# Shaping a minibinder against a plasmid stabilization protein

The target was a plasmid stabilization protein from Campylobacterales, possibly a single domain of it. Its site spanned a helix, several strands and neighboring loops, and faced the second helix of an 80-residue minibinder.

Target sequence: MRIRRSSRFENELGEIIDYIAKDKKSAAKAFNRNLQSAIEKLIEHPSKGRLSEDGYRELVHKGYTVPYLIDDEVILILGIFNQNEWKQK

Starting binder: MTAEEKRDAEIGKRVISTLERVLAAVPPKTARDIQTRMNAEMGIKDIENGAKTKDDLRHAVRFYAGFPPEFIAELRRLLA

The two are predicted to dock like this:
């Protein structure tokens, strides 16, 4: 099992990190470290996140939702969204 | 309300309609299809939640590369 991060995830994460860093740079660094650690733990427990009706799984971390897929030997990280943004479907 | 604001609001409605047609055309069968559908749904949400200007609309749909080609072309025309 290996993790692949989508361009959407990288873009959205960069925006979140920049937002936090405007207030406190050390908090942004800690957020990124803790988030990446939570994502890497999916290698050991790929089915940890709740399965949606649309076929992706959801990892929740610190008020954000990380949708992901399991596709053969790859865990594909699809994005990262504020929980309020995600729930307003 | 300015004429530009009215035009951008009408463009936003057409973009939402295009994204809804992506969802109708792409059932959630493959990993690629599921990703495409998620990107369309998030575009709709961003527009409904306050994307107002043409630049906001472009930002809302920036992850369109996996959409069927006819809808990519339509979005490019709407947002030119």
């Amino acid at each position: 099992m290996r993790i692949r991060r989508s361009s959407r995830f990288e873009n959205e994460l960069g925006e979140i990190i920049d937002y936090i860093a405007k207030d406190k740079k050390s908090a942004a660094k800690a957020f990124n470290r803790n988030l990446q650690s939570a994502i890497e733990k999916l290698i050991e427990h790929p089915s940890k996140g709740r399965l949606s009706e649309d076929g992706y799984r959801e990892l929740v971390h610190k008020g954000y939702t990380v949708p992901y897929l399991i596709d053969d030997e790859v865990i594909l990280i699809l994005g990262i969204f504020n929980q309020n943004e995600w729930k307003q479907k | 309300m300015t004429a530009e604001e009215k035009r951008d609001a009408e463009i936003g409605k057409r973009v939402i309609s295009t994204l809804e047609r992506v969802l109708a055309a792409v059932p959630p069968k493959t990993a690629r299809d599921i990703q495409t559908r998620m990107n369309a749904e998030m575009g709709i949400k961003d527009i409904e939640n306050g994307a107002k200007t043409k630049d906001d609309l472009r930002h809302a749909v920036r992850f369109y590369a996996g959409f069927p080609p006819e809808f990519i072309a339509e979005l490019r025309r709407l947002l030119a």

Each step mutated the best design so far, called the template. All structures and changes in binding came from computational modelling, and none was measured.

## 1. P28Y

Pro28, in a binder loop, only grazed the target's Asp54. Judged against the template, the P28Y variant's predicted hold on the target was far looser. Tyr28 made no closer contact, while the binder's Lys45 and Asn49 lost touch with the target's Gln88. Proline's rigidity may have helped position the following helix.

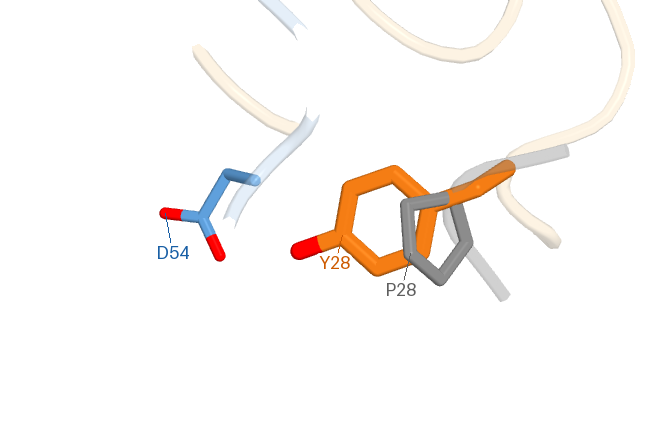
P28Y near target Asp54, with the old side chain gray, the new one orange and target residues blue. The close-ups each come from a single predicted structure, whose polar contacts are dashed; a bond that most other predictions lack is treated as absent in the text.

## 2. N39Y+K45T

In the binder's second helix, Asn39 hydrogen-bonded to the target's Arg8, while Lys45 bonded to the backbone of target Trp86 and lay against Gln88. Taken together, the mutations appeared to disfavor predicted binding strongly. The variant could not be placed reliably, and neither mutation could be singled out.

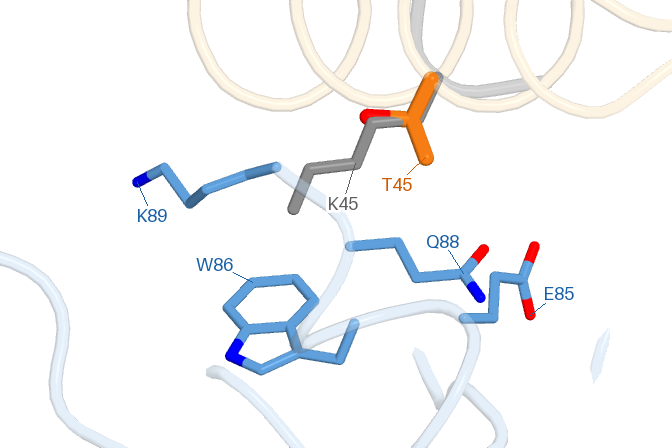
K45T laid onto the template's pose, with target Glu85, Trp86, Gln88 and Lys89.

## 3. N39H

This step changed only Asn39, the binder's hydrogen-bond partner for target Arg8. Following N39H, the binder was predicted to bind much more weakly. Its placement was uncertain, but the ring may have failed to reproduce the amide's bonding geometry.

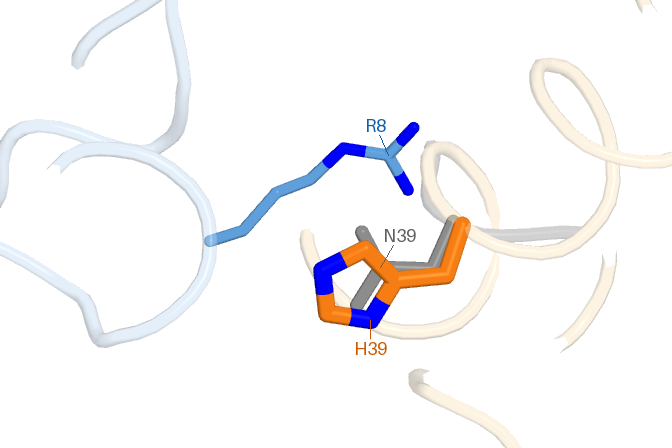
N39H laid onto the template's pose, with target Arg8.

## 4. I34V+N39S

Ile34, on the same binder helix, rested against the target's Gly55, Tyr56 and Leu69, and Asn39 bonded to Arg8. I34V+N39S left the design a far weaker binder in the model. No dependable arrangement emerged. Both side chains were shorter, so either might have fallen short of its partners.

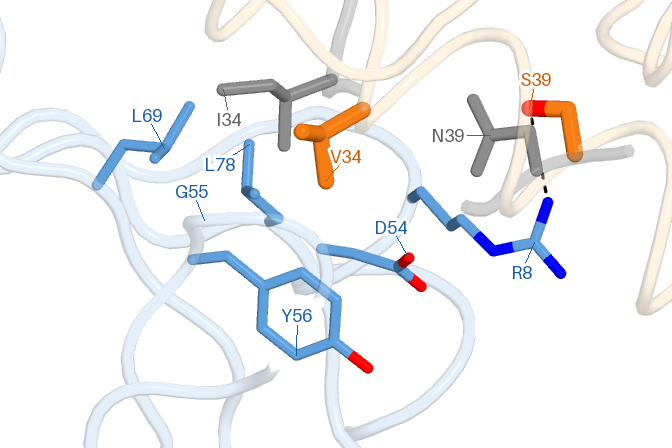
I34V+N39S with target Arg8, Asp54, Gly55, Tyr56, Leu69 and Leu78.

## 5. Q35R

Gln35, also in the second helix, leaned on the target's Leu78. The Q35R complex was predicted to hold together less tightly than the template's. Arg35 still met Leu78, but the binder's Lys45 left target Gln88. A charge may have been unwelcome beside leucine, though the contacts did not settle this.

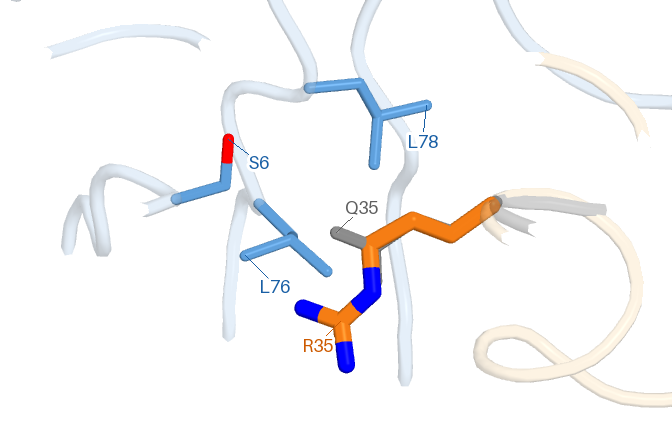
Q35R with target Ser6, Leu76 and Leu78.

## 6. A31R

Ala31, early in that helix, sat against Leu69 and Asp71 on the target's strands. Relative to the template, the A31R variant's modelled grip was far looser. No trustworthy binding geometry was found. Although arginine could in principle have paired with Asp71, it probably lacked room.

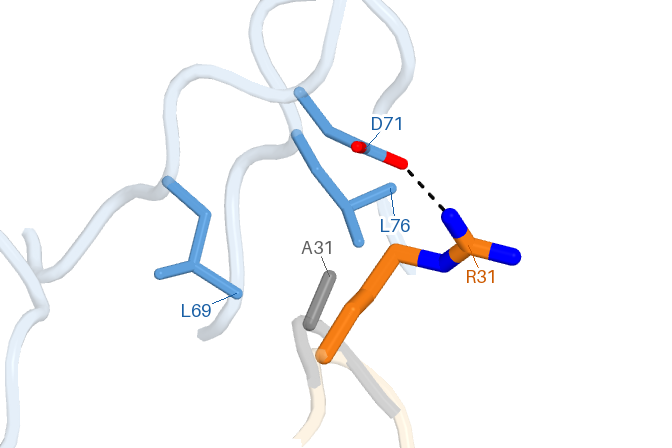
A31R with target Leu69, Asp71 and Leu76.

## 7. E41K

Glu41, in the second helix, held its negative charge close to the target's Asp54. Taken on its own, E41K appeared to favor predicted binding. Lys41 formed a salt bridge with Asp54, and the binder's Pro28 settled against the same residue. Turning repulsion into attraction was the likely reason, and the variant became the template.

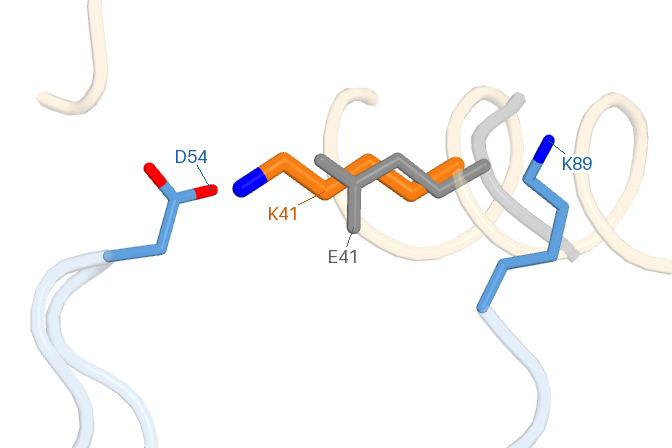
E41K with target Asp54 and Lys89.

## 8. M38Y

Met38, midway along the helix, lay among the target's Pro67, Leu78, Phe81 and Trp86. Following M38Y, the binder was expected to bind more strongly. Tyr38 kept Pro67 and Leu78 and exchanged the other two for Arg8 and Tyr56. The broad ring probably filled this largely nonpolar patch better, even though binder Pro28 slipped from Asp54 and Lys45 lost its hydrogen bond to Trp86. M38Y joined the template.

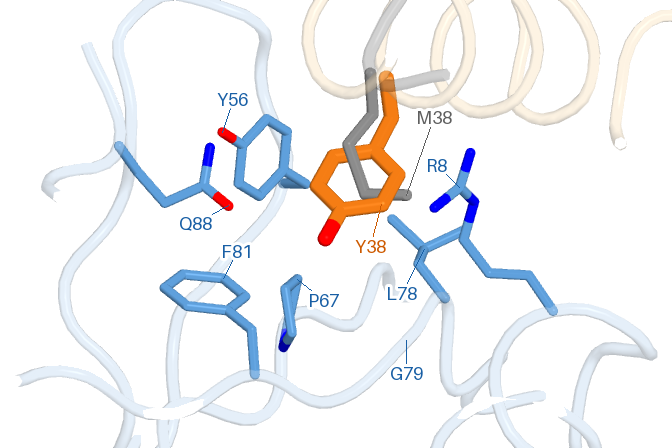
M38Y with target Arg8, Tyr56, Pro67, Leu78, Gly79, Phe81 and Gln88.

## 9. R37M

Arg37, one helical turn from Lys41, also formed a salt bridge with the target's Asp54. R37M left the design a much weaker predicted binder. Met37 touched Asp54 but offered no countercharge. That loss apparently outweighed new contacts from binder Tyr38 to target Gly79 and from binder Asp46 to target Arg8.

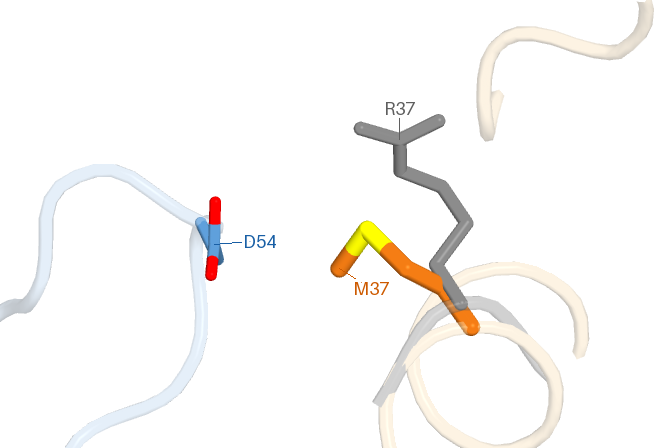
R37M with target Asp54.

## 10. K45R

In this template, the binder's Lys45 rested against the target's Trp86. The K45R complex was computed to be about as tight as the template's. Arg45 lay against target Phe81 instead, apparently an even trade of aromatic neighbors between two long, positive side chains. Lysine was retained.

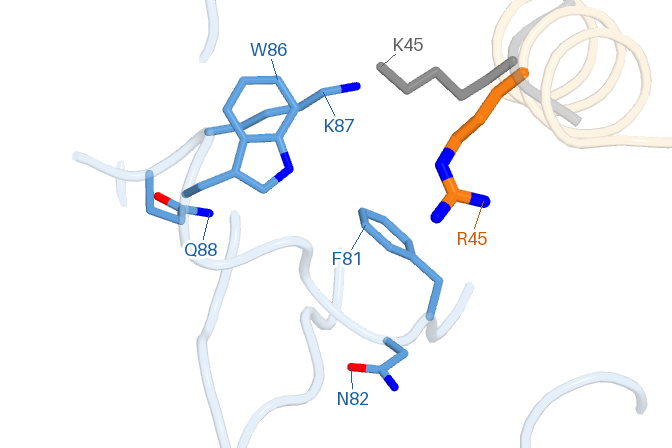
K45R with target Phe81, Asn82, Trp86, Lys87 and Gln88.

## 11. Y38K

The binder's Tyr38 contacted the target's Arg8, Tyr56, Pro67 and Leu78. Judged against the template, the Y38K variant's predicted hold was far looser. The model could not seat it with confidence. Unlike methionine or tyrosine, lysine would have brought a charge into nonpolar surroundings and near Arg8, a plausible double penalty.

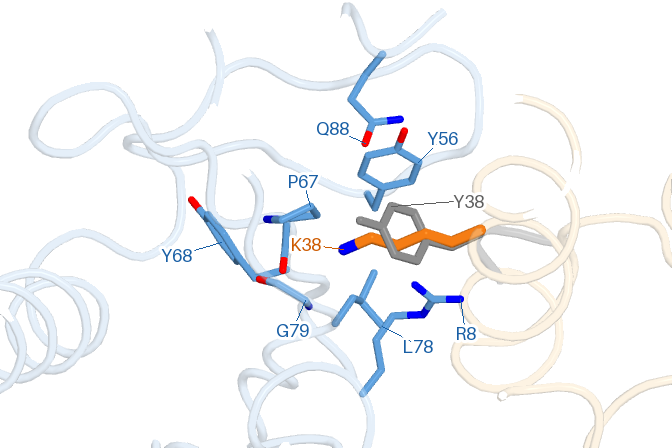
Y38K laid onto the template's pose, with target Arg8, Tyr56, Pro67, Tyr68, Leu78, Gly79 and Gln88.

## 12. I34A

The binder's Ile34 lay against the target's Tyr56 and Leu69. By itself, I34A appeared to disfavor modelled binding heavily. Ala34 made only a backbone hydrogen bond to Tyr56. Binder Gln35 gained hydrogen bonds to target Ser6 and Leu78, but Ala31 left Leu69, and the links from binder Arg37 to Asp54 and Arg62 to Asn11 broke. Removing hydrophobic bulk probably let the helix shift.

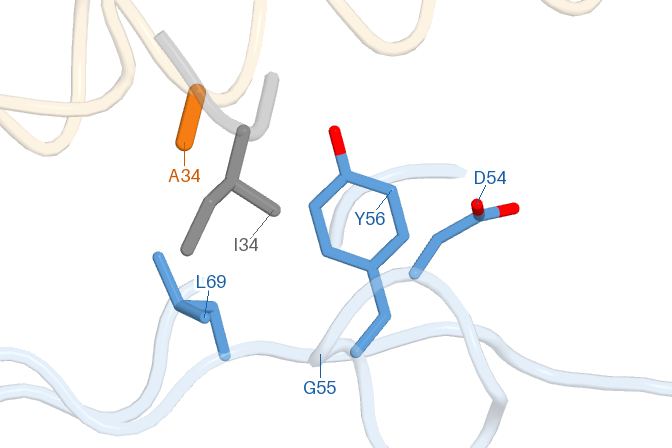
I34A with target Asp54, Gly55, Tyr56 and Leu69.

## 13. F63K

Phe63, in a binder loop, covered Ser7, Arg8 and Asn11 on the target's helix. Following F63K, predicted binding was much weaker. Lys63 made only a hydrogen bond to Ser7, while binder Met42 lost Arg8 and Arg62 lost its bond to Asn11. A flat ring probably suited this surface better than a flexible cation beside arginine.

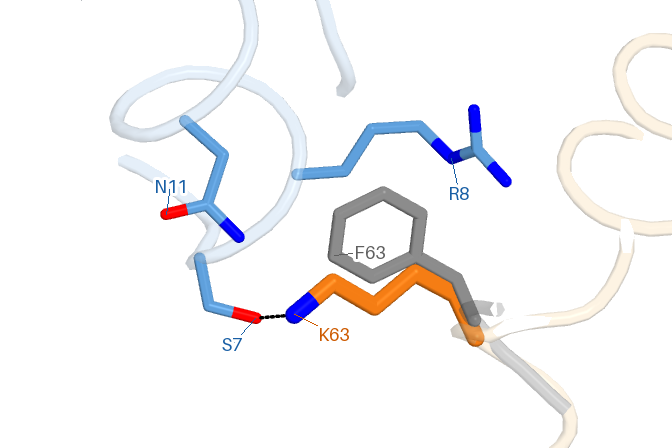
F63K with target Ser7, Arg8 and Asn11.

## 14. D46N+H59Y

Asp46, in the binder's second helix, brushed the target's Trp86, and His59, in the third, scarcely reached target Glu15. D46N+H59Y left the design a stronger binder in the model. Tyr59 hydrogen-bonded to Glu15 and lay against it, Trp86 and Lys87. Binder Asn46, Ala51 and Asp56 also closed around Trp86. Enclosing the tryptophan and engaging Glu15 probably both helped, though the credit could not be divided between the mutations. Both entered the template.

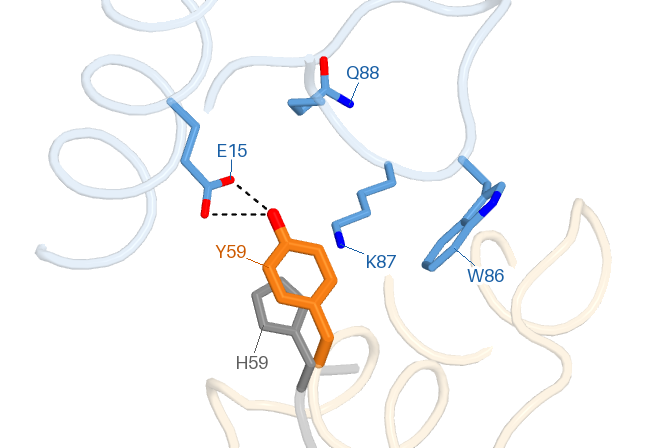
H59Y with target Glu15, Trp86, Lys87 and Gln88.

## 15. R37N

The binder's Arg37 was still paired with the target's Asp54. The R37N complex was predicted to be far less tight than the template's. Asn37 made no lasting contact, and although binder Lys41 moved against Asp54, Ala31 lost target Leu69 and Ile34 lost target Tyr56. As with methionine, the missing positive charge was the likely cause.

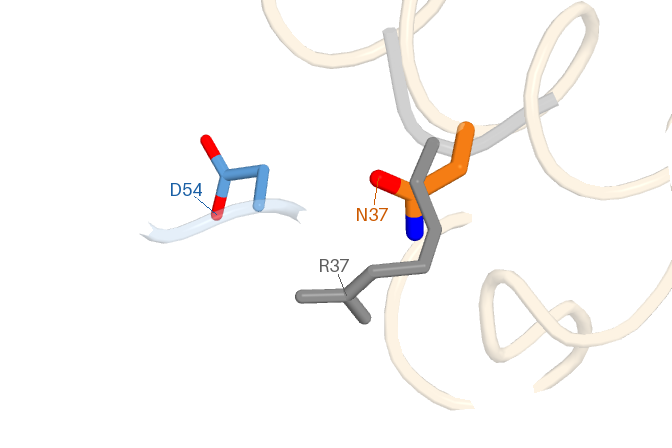
R37N with target Asp54.

## 16. Y59P+R62I

The binder's Tyr59 engaged the target's Glu15, Trp86 and Lys87. Arg62, in the following loop, hydrogen-bonded to target Asn11 and formed a salt bridge with Glu15, despite lying near the like-charged Arg8. Compared with the template, the Y59P+R62I variant's computed hold was far looser. Neither new residue kept a steady contact, and binder Asn46 and Ala51 left Trp86. Lost polar bonds or a helix distorted by proline could have been responsible, but the two mutations were not separated.

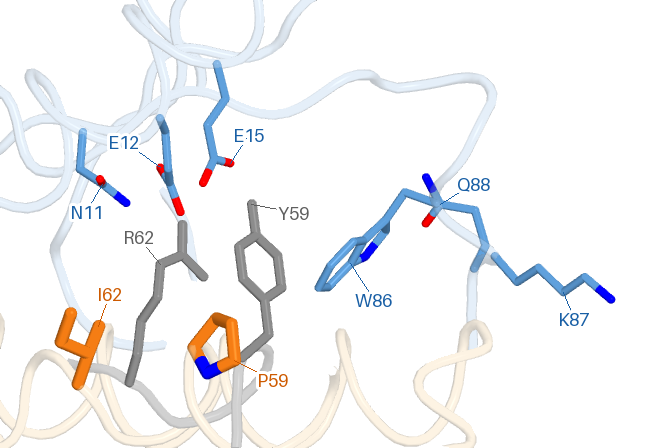
Y59P+R62I with target Asn11, Glu12, Glu15, Trp86, Lys87 and Gln88.

## What the target favored

The best design came from step 14 and carried M38Y+E41K+D46N+H59Y. It was predicted to bind far better than the starting design, through a confidently modelled interface.

Final binder: MTAEEKRDAEIGKRVISTLERVLAAVPPKTARDIQTRYNAKMGIKNIENGAKTKDDLRYAVRFYAGFPPEFIAELRRLLA

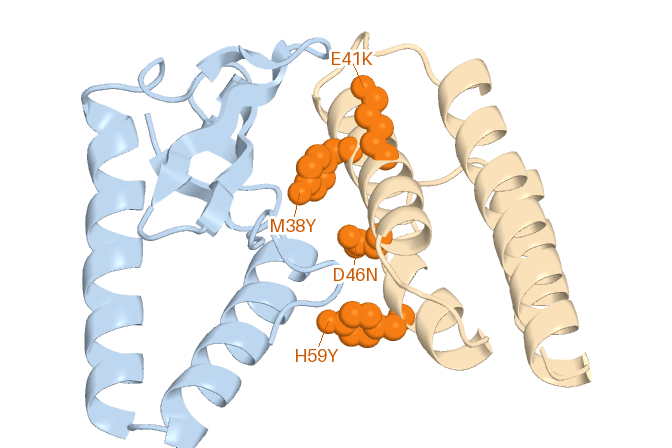
The final complex, with the target pale blue, the binder pale orange and side chains that differ from the start as orange spheres.

The predictions favored a binder helix with a closely fitted, uncharged face: small Ala31 against target Leu69, bulky hydrophobic Ile34 against Tyr56 and Leu69, and aromatic Tyr38 against Tyr56, Pro67 and Leu78. Beside that face, the target's Asp54 called for positive partners at both binder positions 37 and 41.

Along the target's helix, the model preferred binder Asn39 as a hydrogen-bond partner for Arg8, since every variant lacking it fared far worse, and the ring of Phe63 over Arg8 and Asn11. It also favored Asn46 and Tyr59 as a pair around target Trp86, with Tyr59 and Arg62 both reaching Glu15. Binder position 45 accepted lysine or arginine.

The predictions argued against long, positive side chains at binder positions 31, 35, 38 and 63, a negative charge at 41, and a neutral residue at 37. They also disfavored shrinking Ile34 to alanine or exchanging Pro28 for tyrosine.